# A nanobody against the sheet of a polyketide cyclase

How does a binder hold on to a β-sheet that is part oily and part charged? Our target, a polyketide cyclase from Nocardioidaceae, has strands on which leucine, valine and alanine lie among arginine and glutamate. Covering a nonpolar side chain generally pays, while taking water away from a charge has a cost.

Here is the target: MPAGRRAGRAAPGRRGLQPRRDPLTRLEITFPVPPDRAFAYLADPRNRPEWQSSLRAVADLSAATEGAPTAAGVTWTDVTVVPGVRPRMRTVQSEAPLLWVEEGRCGPARARLALAFSPCPGGTRVVAEFDVHALGLGWLVTVLSRPAIGADLRRAARVLAAAR

And here is the starting nanobody: EVQLVESGGGLVQTGGSLRLSCTASGSISIFYLMGWYRQVPGTQYELVAGILSDGRTGYEDSVKGRFTISRDNAKNTLYLQMNSLKPEDTGMYYCAGVDFSKRRASWGQGTQVTVSS

Modelled complex:
């Protein structure tokens, strides 16, 4: 079968909307709370050290964080367990309780994490999509990050389960 | 970008039914998730019902068994069938869709649903 078959693109036609990279960059975790509770917890940068194992703290919270911690435009620094690695972070999209997107930079590396929230039996289906761009190695870093991101989201789900 | 327009709201008595429609200006197949949200003025948006691109659905507990979400990709339309309406279902109902690949959400302008005693 020739790769790159273009003729006969009678495929379902809607292929400009390609989720094909999804198995490597997309995760789904069930949270045992309603969507607005899951959103409020995950989108608040002050909660990050509680559920992200790579973080010791968050720092340099923007002034807007005090009144609207989940709002688009909020910025902070992730203080990681690796000395000297302190990504600068920003909430780039926040449509509560539907969609939250962050972007981070550390040197030449850039990362994005998007969370979509939908109701499901037992609570909320949180779907994470992420990617890392790092000097041509972004795809490898993205693949290797998948287990860690999954573990962090499962930890967040356990924290929210305990606080019910 | 893709615009969403709701219709079908109105005044109805307790126990009545309404069918809301959300028509898109383009293909709704771009949306990983579509949903219906409602708001009483001065409150947060409440997710009422959601449907994923693979057909899986979810409902807020207070509407389970009374409301049914569906989508028709050929007509680029999302529906909410609302049965056994109660006064507490009164609010502004919004259609929303998430284009996950573009990390973008689209919202409609809303349609008012009022359920009288």
């Amino acid at each position: 079968m020739p790769a790159g078959r273009r003729a006969g693109r009678a495929a379902p036609g809607r292929r400009g909307l390609q989720p094909r990279r999804d198995p490597l960059t997309r995760l789904e975790i069930t949270f045992p709370v309603p969507p607005d509770r899951a959103f409020a917890y995950l989108a608040d940068p002050r909660n990050r050290p509680e559920w992200q194992s790579s973080l010791r703290a968050v720092a340099d919270l923007s002034a807007a964080t005090e009144g609207a911690p989940t709002a688009a435009g909020v910025t902070w620094t992730d203080v990681t367990v690796v000395p000297g690695v302190r990504p600068r972070m920003r909430t780039v999209q926040s449509e509560a309780p539907l969609l939250w997107v962050e972007e981070g930079r550390c040197g030449p590396a850039r990362a994005r994490l998007a969370l979509a929230f939908s109701p499901c039996p037992g609570g909320t289906r949180v779907v994470a999509e992420f990617d890392v761009h790092a000097l041509g190695l972004g795809w490898l870093v993205t693949v290797l990050s998948r287990p860690a991101i999954g573990a962090d989201l499962r930890r967040a789900a356990r924290v929210l389960a305990a606080a019910r | 970008e893709v615009q969403l327009v709701e219709s079908g709201g109105g005044l109805v008595q307790t126990g009545g039914s309404l069918r809301l429609s959300c028509t898109a200006s383009g293909s709704i197949s771009i949306f990983y998730l579509m949903g219906w949200y409602r708001q009483v003025p001065g409150t947060q948006y409440e997710l009422v019902a959601g449907i994923l691109s693979d057909g899986r659905t979810g409902y807020e507990d207070s509407v389970k068994g009374r409301f049914t979400i569906s989508r028709d990709n050929a007509k680029n339309t999302l529906y909410l069938q609302m049965n056994s309406l109660k006064p507490e279902d009164t609010g502004m109902y919004y259609c929303a869709g998430v284009d996950f690949s573009k990390r973008r959400a689209s919202w409609g302008q809303g349609t008012q649903v009022t359920v009288s005693s």

Every structure and outcome here is a computer prediction of how the two chains meet, and nothing is measured. Residues are numbered sequentially along each chain, not by an antibody scheme. Replacements are always in the binder, and each mutant is made from, and compared with, the best design so far.

## The three binding loops

The starting nanobody has no reliable placement on the target, so we cannot say what its residues touch. Our first mutant combines S27V in CDR1, G58T in CDR2, and V98I and R104T in CDR3. Predicted affinity falls. With these four β-branched side chains, the placement remains uncertain.

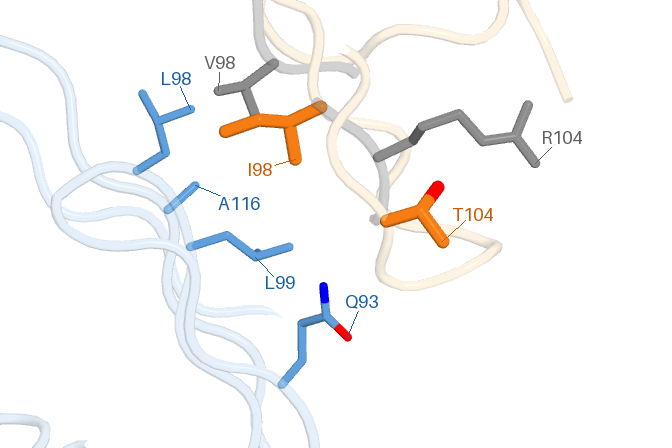
V98I and R104T near target Q93, L98, L99 and A116, with old side chains in gray, new ones in orange and target residues in blue. In every panel, a dashed line is a polar contact in that particular model; the description keeps to bonds found in a majority of the models.

Next come I30H in CDR1 and G50R, R56N and Y59M in CDR2, which move a positive charge along that loop. This mutant is disfavored by the calculation. There are no trustworthy contacts to tell us why.

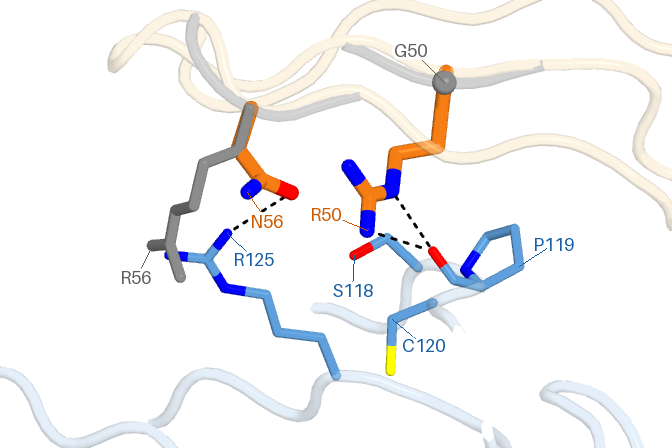
G50R and R56N near target S118, P119, C120 and R125, with the old binder laid onto the new pose.

Now take S27R, adding a charge to CDR1, with G58S, giving a CDR2 glycine a small polar side chain. The predicted effect is negative, and the binder still has no settled position.

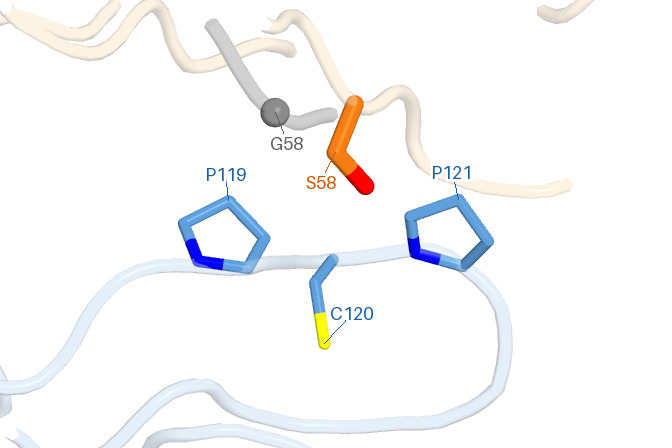
G58S beside target P119, C120 and P121.

## The side chains of CDR1 and CDR3

Suppose we vary the nonpolar side chains, with S29F and L33V in CDR1 and V98L and F100L in CDR3. This mutant is expected to be a weaker binder. Its docking is too uncertain to interpret.

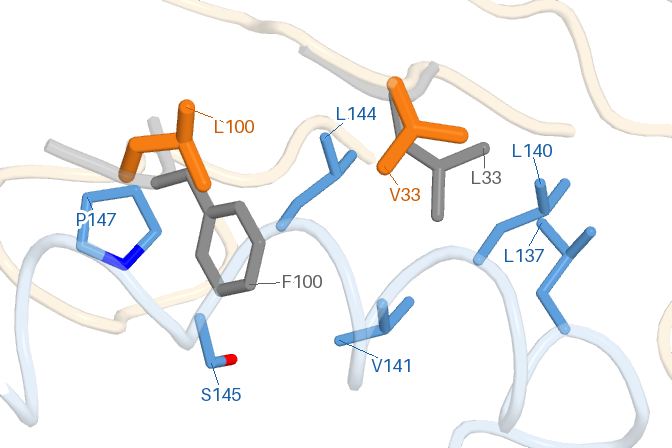
F100L and L33V with target L137, L140, V141 and L144, the old binder superimposed on the new pose.

The following mutant combines L33H and G58S with A96S and V98P, the proline restricting the backbone of CDR3. The result is a predicted loss, again without a defined interface.

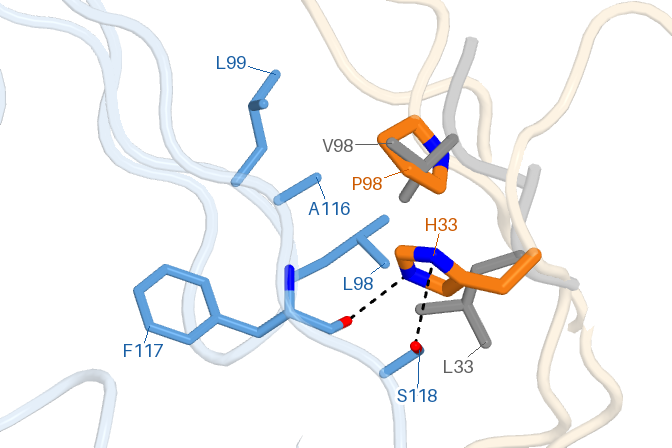
L33H and V98P near target L98, L99, A116 and F117, with the old binder laid onto the new pose.

What about larger rings? I30W and Y32W put two tryptophans into CDR1, alongside L52D in CDR2 and A105L in CDR3. Predicted affinity drops, and no dependable binding mode emerges.

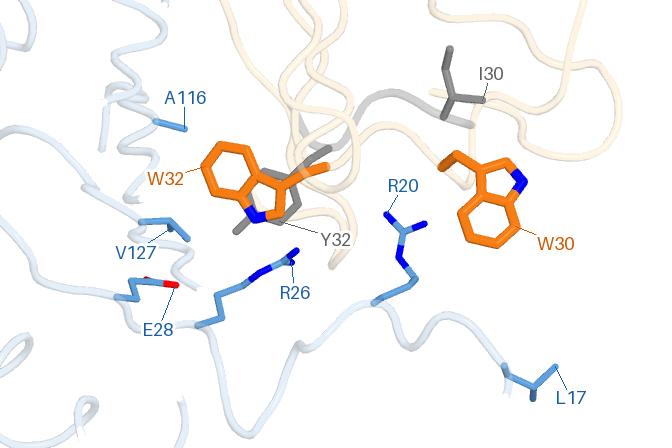
Y32W and I30W near target L17, R20, R26, E28 and V127.

We turn to CDR3 alone, lengthening one side chain with A96M and shortening another with F100V. The calculation disfavors the pair, and the unsettled structure offers no explanation.

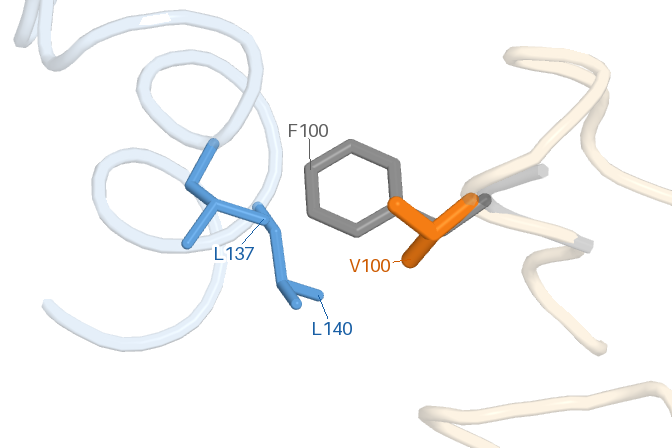
F100V with target L137 and L140, the old binder superimposed on the new pose.

The same positions now take leucines, A96L and F100L, while CDR2 receives the polar replacements L52Q and Y59T. The predicted effect is negative. The placement stays unresolved, and the starting nanobody remains the best design so far.

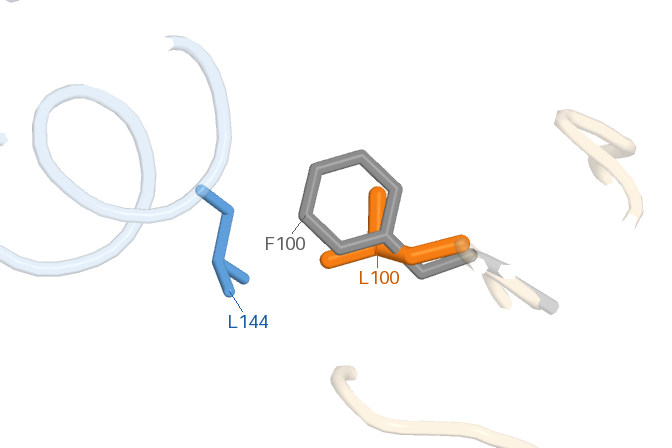
F100L beside target L144, with the old binder laid onto the new pose.

Consider S29Y, I30L and L33Q in CDR1, together with R104G in CDR3. Predicted affinity rises sharply, and we carry all four forward.

The binder now has a well-defined position. Its Q33 forms a hydrogen bond to the backbone of target F117. Binder Y29 rests against target Q18, which L30 only grazes, and binder G104 brushes target Q93 and L99. A glutamine amide can pair with a strand's backbone as a leucine side chain cannot, so it may help fix the binder in place. The valine tried earlier lacks that ability, and histidine has a different geometry. Still, four replacements arrive together, and none can take sole credit.

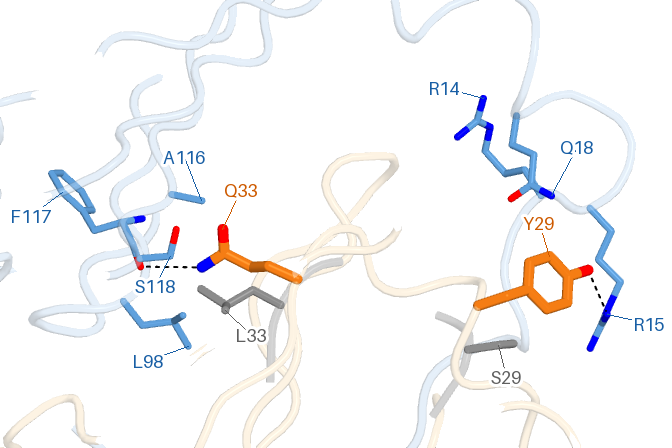
L33Q and S29Y with target R15, Q18, A116, F117 and S118.

## The patch around target R26 and V127

From this design we make Y32L, L52W, R56Y and F100V. Binder Y32 lies against target R26 and V127, and binder F100 covers those two along with A114, A116 and E129. In CDR2, L52 leans on target R125, while R56 forms a salt bridge with target E28, close to the like charge of R125.

The outcome is a large predicted loss, and the defined placement disappears. Removing two contacting rings and a salt bridge at once is a plausible cause, though we cannot divide the blame.

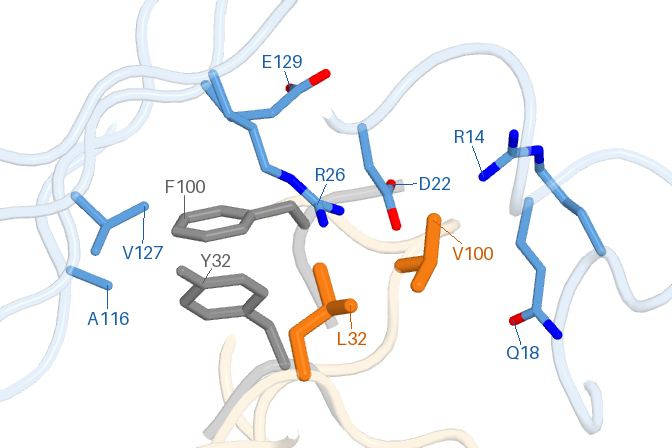
F100V and Y32L near target R26, A116, V127 and E129, with the mutant laid onto the earlier design's pose.

Our next mutant carries Y29S, A96I, V98Y and R103Q. Beforehand, binder Y29 contacts target Q18, binder V98 sits against target L98 with A96 just reaching it, and binder R103 has a backbone hydrogen bond to target Q93.

This one is expected to be a much weaker binder, and it no longer docks reliably. Isoleucine and tyrosine may be too bulky for the space beside target L98, although the other replacements could contribute.

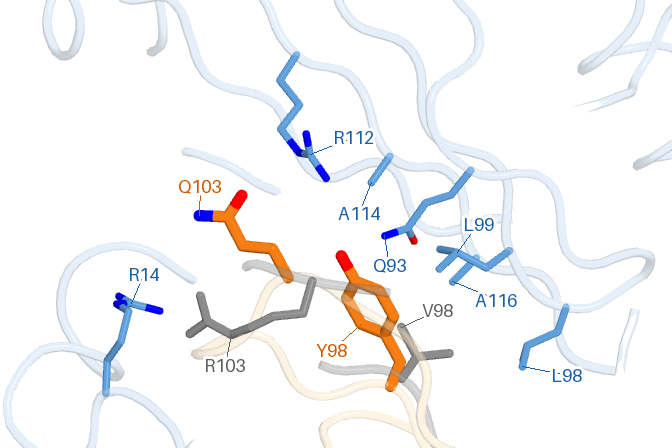
R103Q and V98Y near target Q93, L98, L99 and R112, with the mutant superimposed on the earlier design's pose.

Now try G58S, D99L, F100V and S101D. Binder G58 lightly touches target P119 and C120, and binder D99 and S101 make no lasting contact, so F100 is the only one of these closely engaged with the sheet.

The calculation strongly disfavors this mutant, whose position becomes uncertain. Valine may be too short to span the patch under the phenylalanine. Every mutant with F100V fares worse, but each has other replacements too.

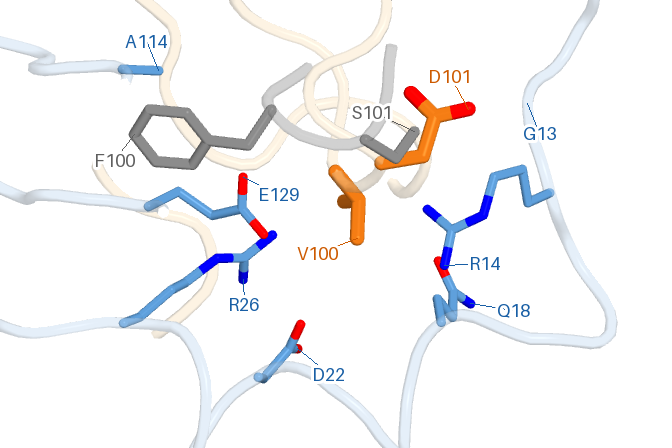
F100V and S101D near target D22, R26, A114 and E129, with the mutant laid onto the earlier design's pose.

What if both residues over target R26 and V127 stay aromatic? Y32F removes a hydroxyl, and F100W enlarges a ring. Predicted affinity falls steeply, with no reliable interface left. Aromatic character alone seems insufficient: the hydroxyl may matter, the tryptophan may not fit, or both.

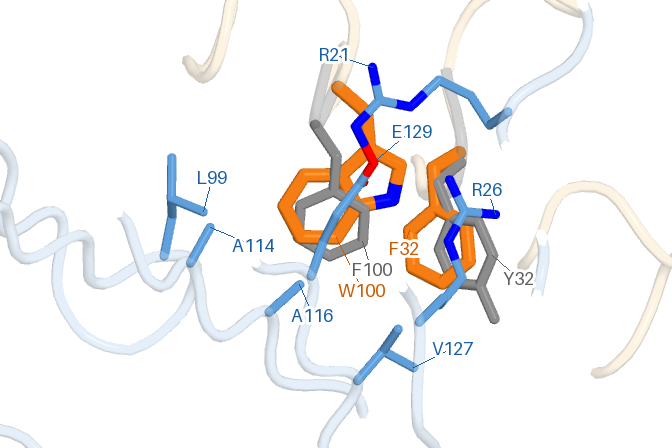
F100W and Y32F among target R26, A114, A116, V127 and E129.

## The rim and the charged side chains of the sheet

Y29S and G104R restore two starting residues. The tyrosine being replaced rests on target Q18, and the glycine skims target Q93 and L99. Here we get a predicted gain, and this mutant becomes the best design so far.

Binder S29 has no steady partner, and R104 touches the same two residues as lightly as glycine does. The binder shifts, however, bringing its R103 against target V101 and its A105 against target E95. That resettling may explain the gain, since the local contacts do not. Notice that only I30L and L33Q now differ from the start, so that pair is enough to give a defined placement.

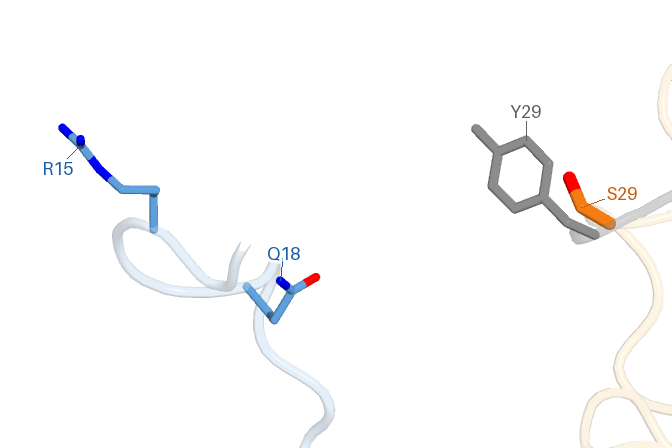
Y29S beside target R15 and Q18.

On this background we make L52E and S53N in CDR2, with D99N and F100L in CDR3. Binder L52 lies on target R125, and binder F100 now covers target A114, A116, V127 and E129. Neither S53 nor D99 holds a steady contact. The mutant is favored by the calculation, and all four replacements go forward.

Binder E52 forms a salt bridge with target R125 and a hydrogen bond to target S118, nestling against both. Binder L100 meets target R26, V127 and E129, giving up the two alanines. The asparagines find no regular partner, and framework L47 loses its contact with target S118. The new polar pairings may help, as may the leucine's fit. F100L also appears in two earlier disfavored mutants, both lacking L30 and Q33, so its value may depend on the setting.

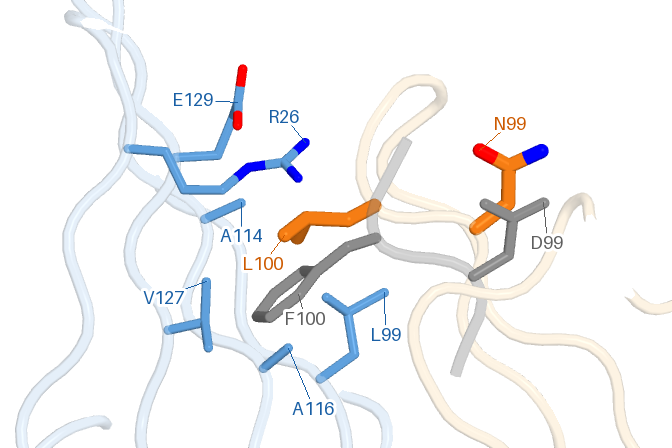
F100L and D99N near target R26, A114, A116, V127 and E129.

Now consider E52L with R103M. Binder E52 has the bonds to target R125 and S118 that we just saw. Binder R103 has its backbone hydrogen bond to target Q93, lies across target V101 and A114, and forms a salt bridge with target D131, while sitting near the positive charge of target R112. Predicted affinity rises, and both replacements are kept.

Binder L52 again simply rests on target R125. Binder M103 retains the backbone hydrogen bond and spreads over target V101, R112, A114, E129 and F130. Elsewhere, binder L47, V98 and A105 lose contact with target P35, L99 and E95, respectively.

How can giving up salt bridges help? Exposed ion pairs often earn little, because water already serves both partners well. Methionine probably keeps much of arginine's reach while avoiding repulsion from target R112. That is an inference, since the two replacements are not tested separately.

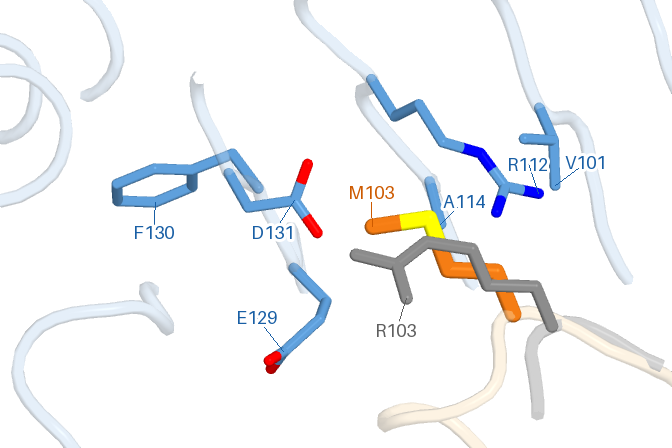
R103M among target V101, R112, A114, E129, F130 and D131.

## The interface as a whole

That mutant is the best overall, and it is expected to be a far stronger binder than the start. It carries I30L, L33Q, S53N, D99N, F100L and R103M, and its interface is predicted with confidence.

Its sequence is: EVQLVESGGGLVQTGGSLRLSCTASGSISLFYQMGWYRQVPGTQYELVAGILNDGRTGYEDSVKGRFTISRDNAKNTLYLQMNSLKPEDTGMYYCAGVNLSKMRASWGQGTQVTVSS

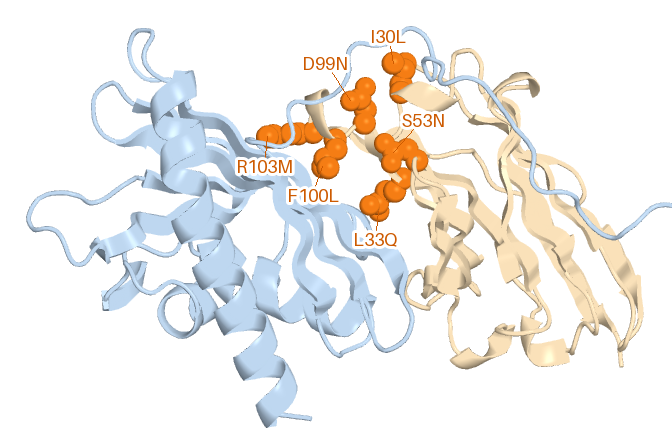
The whole final complex, with the target in pale blue, the binder in pale orange and side chains that differ from the start as orange spheres.

So what does this target want? In CDR1, the predictions favor a glutamine at binder position 33 that can bond to the backbone of target F117, accompanied by leucine at 30. Over target R26 and V127, they favor tyrosine at binder position 32 and leucine or phenylalanine at 100. At binder position 103 they favor methionine, a flexible, uncharged side chain that can lie among both nonpolar and charged neighbors.

Around that center, the binder's V98 and framework Y37 and W107 gather on target L98, with W107 also hydrogen bonding to target E95. In CDR2, R56 pairs with target E28, and position 52 accepts either leucine or glutamate against target R125.

The cautions all come from combined replacements. The predictions go against valine or tryptophan at binder position 100, replacing Y32 or R56, and adding bulk at binder positions 96 and 98. On this sheet, they favor well-sized side chains and backbone hydrogen bonds over pairing every available charge.